The site on this target, a ParE-like toxin domain-containing protein from the PVC group of bacteria, posed a mixed chemical problem. Its largely helical surface set aromatic side chains among lysines and acidic residues, so an antibody Fv had to cover nonpolar patches while accommodating charges of both signs. All structures and changes in binding described here came from computation, and none was measured at the bench.

Target sequence: MTSHALKSFWKCYDKLPAHIQKLADKNFALFKGNPWHPSLGFSKKGEIYTVEIGRSYRALARERNGHYYWFWIGTHEEYNKFQF

Starting Fv: VH: DVQLQESGPSLVKPSQTLSLTCSVTGDVDTVHILSWIRKFPGNRLEYMGYVLSYGITDYNPSLKSRISITRDTSKNQYYLDLNSVTTEDTATYYCANLINNYWGQGTLVTVSA VL: DIVLTQSPATLSVTPGNSVSLSCRASQSVFENLHWYQQKSHESPRLLIKFADDLVSGIPSRFSGSGSGTDFTLSINSVETEDFGMYFCQQFDRFLTTFGGGTKLEIK

Structure prediction before any mutation:
């Protein structure tokens, strides 16, 4: 499974607490091996794919031709405000 | 701030295992990924691989059969083991956190009979 | 497998002149391309991140451009402290690669 982290993702990532950055790194390593790993909660809402980063954080991607382009990471509360 | 420092032998014989330590000091909780990079005598850099603080690793395919990167979180230390070395493994070895842009000073390891 | 090809391998320049260094990726890396400087006996120093974002503390004579597969590092009015090796690095996934480097030397 091929995924890419865009510049906008990394700008969001830089603002995260250190323990969430650690968990994000773990989850994206797991995604590389198996995007359907149970702890990821990988799912699609509209045209956007999501994974869970702990209980309180989410990361968002768009998909093109089997590639996932992660463009945002933030709190679950922020994610809910961006509902599509 | 975080400081990274490599340590280990400066001379290793061919066929042996090259073993290095990266010691992390300062804000150690911010180091959640540790990478090893080496610079060959011709000034070429090679990314070797990483380990996450959770223990997940990934390695450069060219090294995958010979490399192991591990950690001891209680000591804030990270380790590189490279098996079956040859003279072509002579290089300056760096540990780094590339996400936060922290680099060690580098340690030269010479592989020679 | 992403390969980064830097050119030229060596670039000789008189201080005060401007130069451009090339990095070409074998497949698109979007803007996930970074530039490092490495002087003798020093660790690599990050200059530019995400193709064109100048790192805090790096002189404004350094700039980057490009996206996708073709990237350029420009040095306006080269100073004597600028001589050394320059590397591009792709950071599209956790496992990263470096280019072969360009040596900037005094003419």
């Amino acid at each position: 499974m091929t995924s890419h982290a865009l510049k906008s993702f990394w700008k969001c990532y830089d603002k995260l607490p250190a323990h969430i950055q650690k968990l994000a790194d773990k989850n994206f390593a797991l995604f590389k091996g198996n995007p359907w790993h149970p702890s990821l909660g990988f799912s699609k809402k509209g045209e956007i794919y999501t994974v869970e980063i702990g209980r309180s954080y989410r990361a968002l991607a768009r998909e093109r031709n089997g590639h996932y382009y992660w463009f945002w990471i933030g709190t679950h509360e922020e994610y809910n405000k961006f509902q599509f | 701030d975080v400081q990274l420092q490599e340590s280990g032998p400066s001379l290793v014989k061919p066929s042996q295992t090259l073993s290095l330590t990266c010691s992390v000091t300062g804000d150690v909780d911010t180091v959640h990924i540790l990478s090893w990079i080496r610079k060959f005598p011709g000034n070429r850099l090679e990314y070797m691989g990483y380990v996450l603080s959770y223990g997940i690793t990934d390695y450069n395919p060219s090294l995958k059969s010979r490399i192991s990167i591990t950690r001891d979180t209680s000591k804030n230390q990270y380790y590189l083991d490279l098996n079956s070395v040859t003279t072509e493994d002579t290089a300056t070895y760096y540990c780094a956190n590339l996400i936060n842009n922290y680099w060690g000073q580098g340690t030269l390891v010479t592989v020679s009979a | 497998d992403i390969v980064l090809t830097q050119s030229p391998a060596t670039l000789s320049v008189t201080p005060g002149n401007s130069v451009s260094l090339s990095c070409r990726a074998s497949q698109s890396v979007f803007e996930n391309l970074h530039w490092y400087q490495q002087k003798s006996h020093e660790s690599p120093r990050l200059l530019i991140k995400f193709a064109d974002d100048l790192v805090s503390g790096i002189p404004s004579r350094f700039s980057g451009s490009g996206s996708g597969t073709d990237f350029t590092l420009s040095i306006n009015s080269v100073e004597t402290e600028d001589f050394g090796m320059y590397f591009c690095q792709q950071f599209d996934r956790f496992l990263t690669t470096f280019g072969g480097g360009t040596k900037l030397e005094i003419k």

Numbering runs sequentially along each chain and follows no antibody scheme. Binder residues carry the prefix VH or VL, and residues without a prefix belong to the target. In the starting model, VH lay along the helix running from Gln21 to Ala29, where VH His32 hydrogen-bonded to Gln21 and Asp25. VL mainly covered the stretch from His4 to Trp10.

The first candidate combined VH L52R, VL D53W and VL F94H. VH Leu52, in CDR-H2, had rested against Asp25, and VL Asp53, in CDR-L2, had formed a salt bridge with Lys7. VL Phe94, in CDR-L3, had touched Asp25, Phe28 and Ala29. The candidate was predicted to bind far worse than the starting design. No reliable pose emerged, so the damage could not be traced to any one replacement.

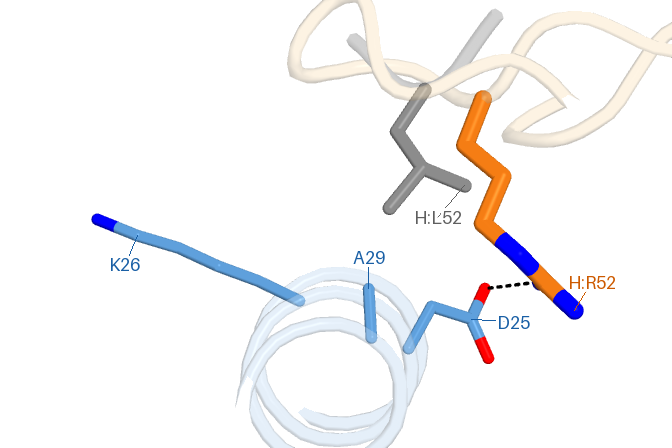
VH L52R is shown near Asp25, Lys26 and Ala29, with the old side chain in gray, the new one in orange and target residues in blue. In every panel, a dashed line is a polar contact in that particular model; only those that persist from model to model count as bonds in the text.

VL F30G removed a CDR-L1 ring that had lain against His4, Leu6 and Tyr69. Computed binding went down. The glycine made no lasting contact, and VL Asp92 lost its hold on His4. VL Arg93 gained a salt bridge with Asp25, but this apparently did not make up for uncovering a largely nonpolar patch.

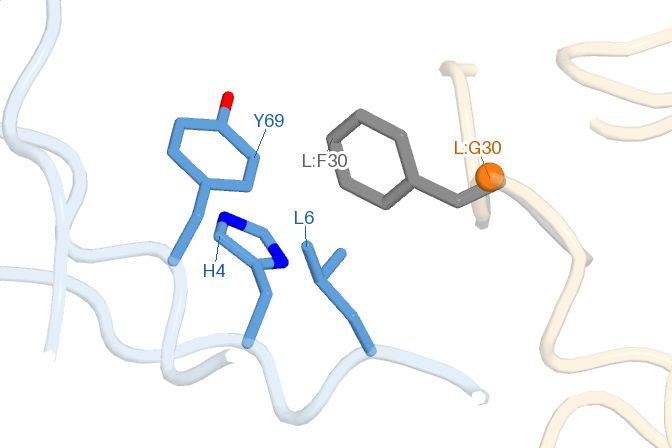
VL F30G is shown with the target's His4, Leu6 and Tyr69.

Next, VL R93F replaced a CDR-L3 arginine that had only grazed Thr2, Ser3 and His4. Predicted affinity was higher, and this became the best design so far. The phenylalanine settled against Ser3, His4, Ala5, Phe9, Trp10, Phe28 and Trp70, while VL Asp92 gained a hydrogen bond to the Ala5 backbone. A flat, nonpolar ring probably suited this aromatic pocket better than a flexible, charged chain.

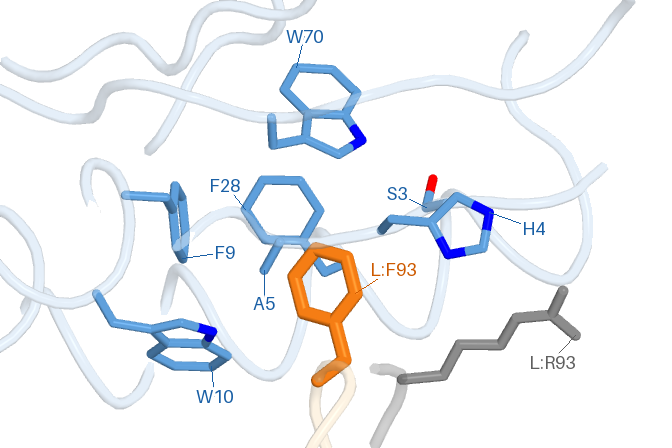
VL R93F is shown with Ser3, His4, Ala5, Phe9, Trp10, Phe28 and Trp70.

On that background, VL F50N was paired with VL F94R. VL Phe50, in CDR-L2, had covered Lys7 and Trp10, and VL Phe94 had leaned on Asp25. The pair was predicted to bind worse. The asparagine kept Lys7 but lost Trp10, and the arginine merely brushed Ser3 and Lys32 without pairing with Asp25. VH His32 also lost its hydrogen bond to Gln21. The loss of either ring could have contributed.

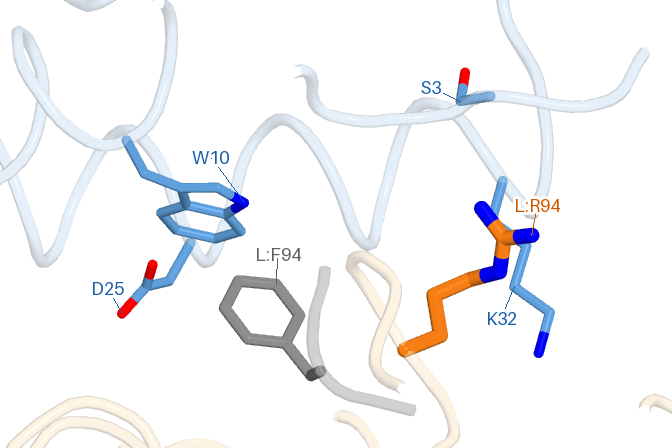
VL F94R is shown with Ser3, Trp10, Asp25 and Lys32.

VH L52F enlarged the leucine that sat against Asp25. Computed binding went down. Although the ring touched Ala29 as well as Asp25, the hydrogen bonds from VH His32 to Gln21 and from VL Asp92 to the Ala5 backbone disappeared, as did the contact of VH Ile56 with Lys26. The extra bulk may have disturbed the seating of neighboring loops.

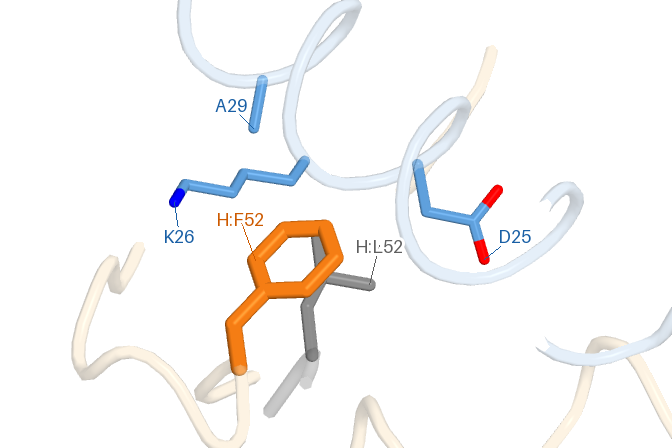
VH L52F is shown with Asp25, Lys26 and Ala29.

VL F94K put a lysine in place of the ring that touched Asp25. Predicted affinity was lower. The lysine formed no salt bridge with Asp25 and made only a glancing contact with Thr2. Together with the earlier arginine, this suggested that a long cationic chain here gave up the ring's packing without engaging the nearby acid.

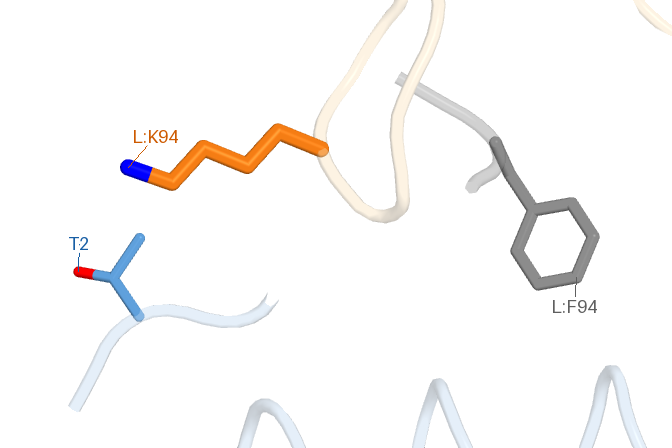
VL F94K is shown with Thr2, with the old binder laid onto the new pose.

Another candidate carried VH D58L and VL N32Q. VH Asp58, in CDR-H2, had formed a salt bridge with Lys32, and VL Asn32, in CDR-L1, had hydrogen-bonded to the Ala5 backbone. It was predicted to bind worse. The leucine still touched Lys32 but could not pair with its charge. The glutamine kept the Ala5 bond and reached Leu6 and the Lys7 backbone, yet VL Asp92 lost its interactions with His4 and Ala5. These polar losses may have outweighed the gains, though the replacements were not tested separately.

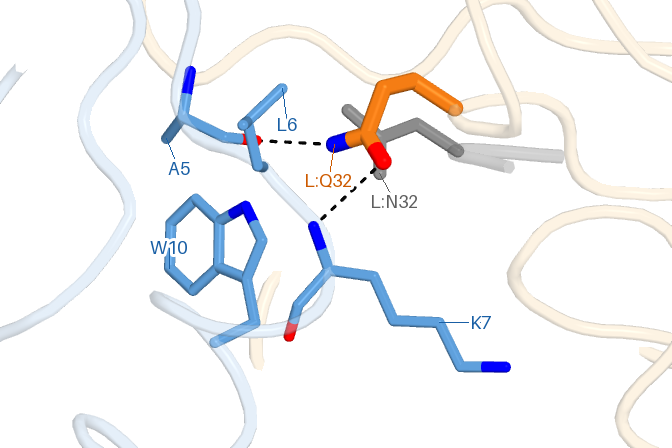
VL N32Q is shown with Ala5, Leu6, Lys7 and Trp10.

VH S53Y was then combined with VL F94H. VH Ser53, in CDR-H2, had scarcely reached Lys22, while VL Phe94 lay against Asp25. Computed binding went up, and both replacements were carried forward. The tyrosine rested on Lys22, and neighboring VH Tyr54 gained contact with Leu23. The histidine lay against Trp10 and Asp25 and hydrogen-bonded to the latter, offering a polar group while retaining a ring. Either replacement could have supplied the gain. VL F94H had also been in the first candidate, which showed how companions could obscure a replacement's effect.

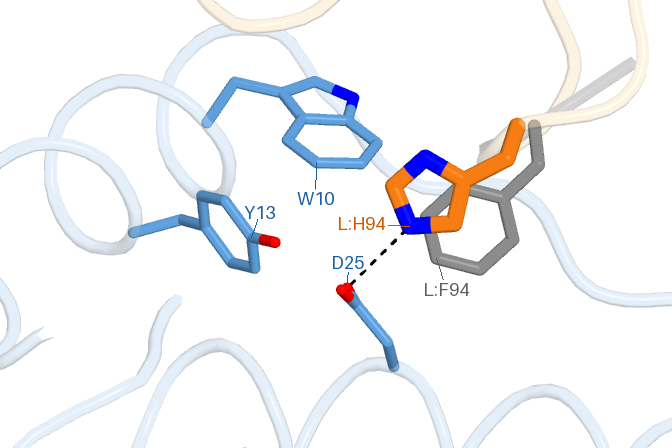
VL F94H is shown with Trp10, Tyr13 and Asp25.

The next candidate introduced VL E31N, VL F50D and VL D92T. VL Glu31, in CDR-L1, had lightly touched Lys7, and VL Asp92 had by then only skimmed Ser3 and His4, whereas VL Phe50 packed against Lys7 and Trp10. Predicted affinity was far lower than for the best design so far. The complex could not be modelled with confidence. Removing the ring over Trp10 was a plausible cause, since VL F50N had also appeared in a poorer candidate, but neither test isolated that position.

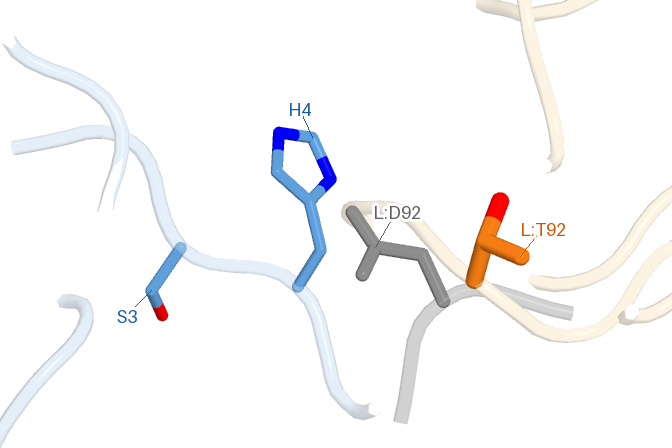
VL D92T is shown with Ser3 and His4, with the variant laid onto the earlier design's pose.

VH Y54R replaced the CDR-H2 tyrosine that spanned Lys22, Leu23 and Lys26. Computed binding went down sharply. The arginine retained only Lys26, placing positive charge beside positive charge, and a salt bridge between VH Asp29 and Lys22 in the preceding best design was lost. Repulsion and reduced packing on this lysine-rich helix were the likely reasons.

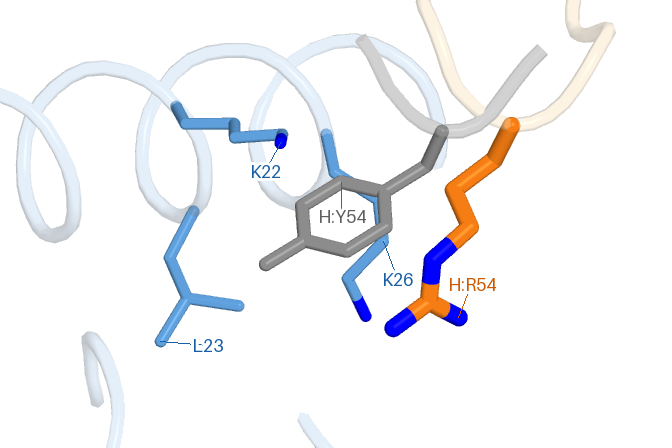
VH Y54R is shown with Lys22, Leu23 and Lys26.

VH Y54W exchanged the same tyrosine, lying across Lys22, Leu23 and Lys26, for a larger ring. This candidate was predicted to bind worse. The tryptophan hydrogen-bonded to the Lys22 backbone and touched Lys26, but no longer packed on Lys22 or Leu23. The VH Asp29 salt bridge was again absent. Aromatic character alone seemed insufficient, and the indole may have fitted the helix surface less well.

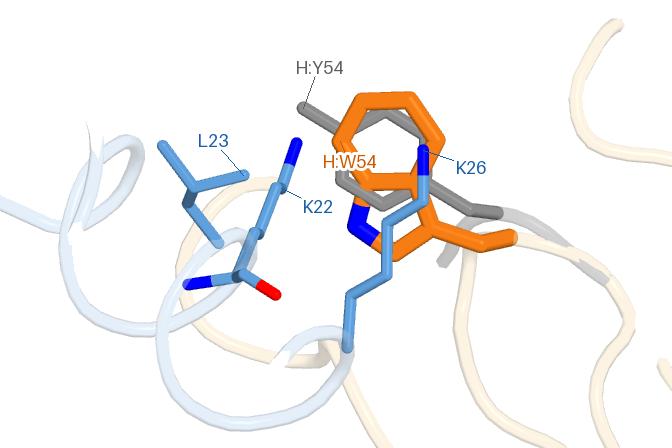
VH Y54W is shown with Lys22, Leu23 and Lys26.

VL F30E, VL F93M and VL H94F were tested together. VL Phe30 had touched His4 and Tyr69, VL Phe93 had occupied the aromatic pocket, and VL His94 had contacted Trp10 and hydrogen-bonded to Asp25. Predicted affinity was essentially unchanged, and the replacements were not kept. The glutamate stayed on Tyr69 and formed a salt bridge with Arg64. The methionine held part of the pocket but missed Trp10 and Trp70, while the phenylalanine packed on Trp10 and Asp25 without the hydrogen bond. Elsewhere, VL Asp92 regained His4 and Ala5, and VL Asp52 lost its salt bridge with Lys7. Gains and losses may have cancelled.

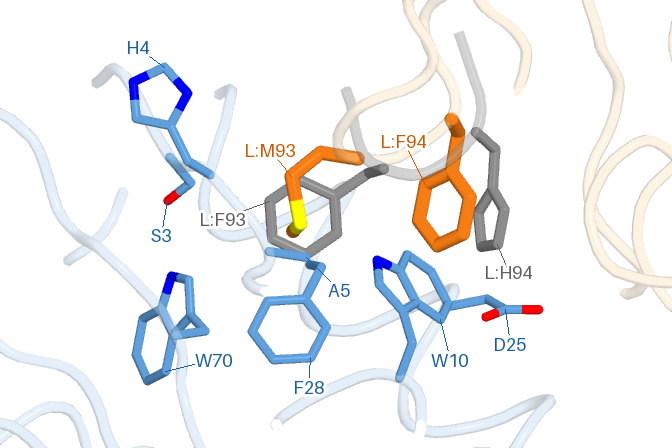
VL F93M and VL H94F are shown with Ser3, His4, Ala5, Trp10, Asp25, Phe28 and Trp70.

A further candidate joined VH Y54D, VH I99N and VL D53N. VH Tyr54 had covered Lys22, Leu23 and Lys26, VH Ile99 in CDR-H3 had rested on Tyr13, and VL Asp53 had paired with Lys7. Computed binding went down. The new aspartate formed a salt bridge with Lys26 but left Lys22 and Leu23, and the asparagines hardly reached Tyr13 and Lys7. The new ion pair apparently did not repay the lost packing and the broken bridge to Lys7.

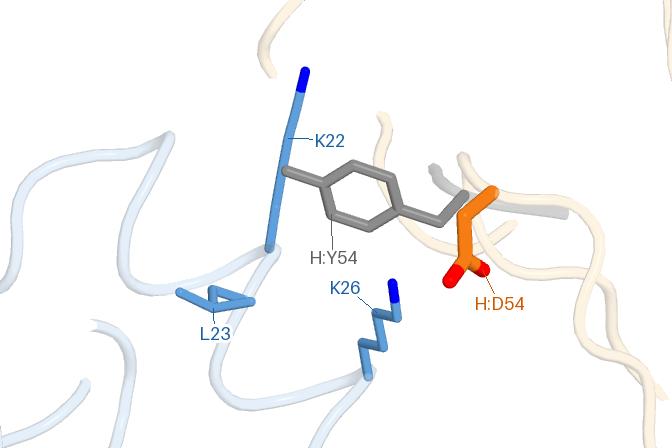
VH Y54D is shown with Lys22, Leu23 and Lys26.

VH Y54F was combined with VL F93W and VL L95R. VH Tyr54 had lain along Lys22, Leu23 and Lys26, and VL Phe93 had touched His4, Ala5, Trp10, Phe28 and Trp70. VL Leu95, in CDR-L3, had made no stable target contact. The candidate was predicted to bind better and became the best design so far. The tryptophan kept the pocket contacts, added Phe9 and hydrogen-bonded to the Ser3 backbone. VH Phe54 stayed on Lys22 and Lys26, and VL Arg95 remained out of steady contact. Fuller occupation of the pocket was a plausible explanation, although no replacement was isolated. The gain came despite lost salt bridges from VH Asp29 to Lys22 and from VH Asp58 to Lys32, so neither appeared essential.

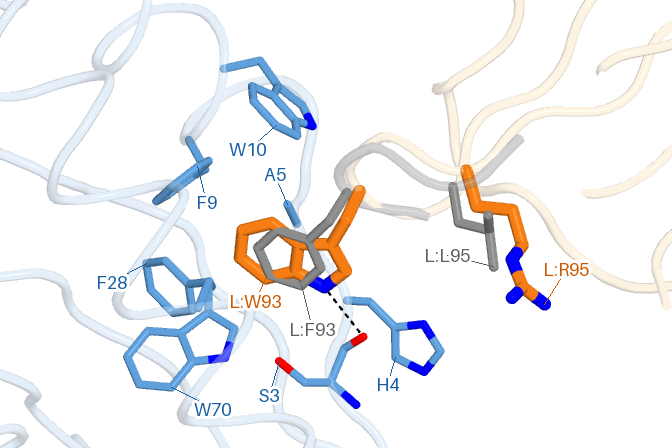
VL F93W and VL L95R are shown with Ser3, His4, Ala5, Phe9, Trp10, Phe28 and Trp70.

VH Y53M, VL F30I and VL E31W were then made together. VH Tyr53 had rested on Lys22, VL Phe30 on His4, Leu6 and Tyr69, and VL Glu31 on Lys7. Predicted affinity was much lower. The methionine kept Lys22, but the isoleucine retained only Tyr69 and the tryptophan found no stable partner. The pose shifted, breaking the VL Asp52 salt bridge with Lys7 and parting VL Phe91 from Trp10. The CDR-L1 replacements may have unseated VL, but their separate effects were unresolved.

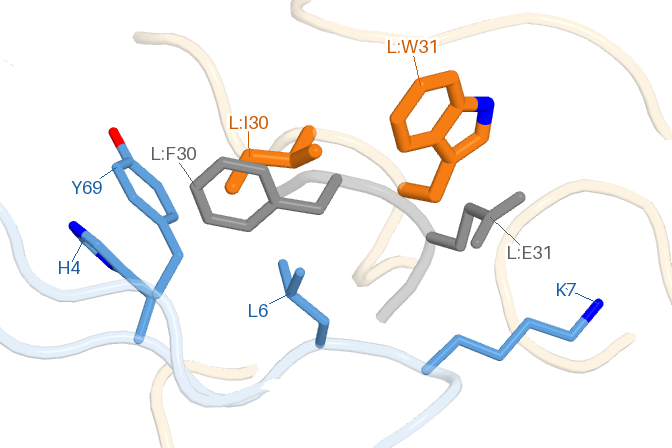
VL F30I and VL E31W are shown with His4, Leu6, Lys7 and Tyr69.

The best design overall was therefore the one carrying VH S53Y and Y54F with VL R93W, F94H and L95R. It was predicted to bind far better than the starting Fv, and its interface was modelled with confidence.

Final Fv: VH: DVQLQESGPSLVKPSQTLSLTCSVTGDVDTVHILSWIRKFPGNRLEYMGYVLYFGITDYNPSLKSRISITRDTSKNQYYLDLNSVTTEDTATYYCANLINNYWGQGTLVTVSA VL: DIVLTQSPATLSVTPGNSVSLSCRASQSVFENLHWYQQKSHESPRLLIKFADDLVSGIPSRFSGSGSGTDFTLSINSVETEDFGMYFCQQFDWHRTTFGGGTKLEIK

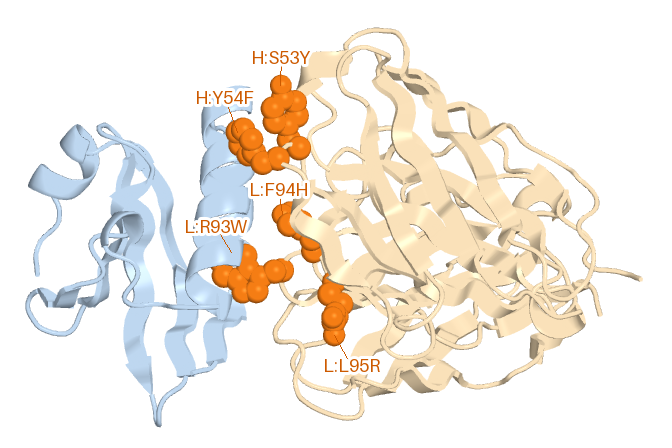
The whole final complex is shown with the target in pale blue, the binder in pale orange and side chains that differ from the start as orange spheres.

Taken together, the predictions favored a large aromatic side chain at VL position 93, in the pocket formed by His4, Ala5, Phe9, Trp10, Phe28 and Trp70. This was the only position where a lone replacement raised computed binding. Around it, the best design kept phenylalanines at VL 50 and 91 against Trp10, a ring at VL 94 beside Asp25, and VL Phe30 over His4, Leu6 and Tyr69, where glutamate was tolerated in one combination. Polar anchors came from VL Asp52 and VL Asp53 at Lys7, VL Asn32 at the Ala5 backbone, and VH His32 at Gln21 and Asp25. Along the Lys22 to Lys26 helix, the favored designs had leucine at VH 52, tyrosine at VH 53 and phenylalanine or tyrosine at VH 54, with VH Ile99 covering Tyr13 nearby. The predictions argued against long cationic side chains at VH 54 or VL 94, extra bulk at VH 52 or VH 54, and glycine at VL 30. Less firmly, because those replacements came in groups, they also disfavored removing the ring at VL 50 or the negative charge at VL 53.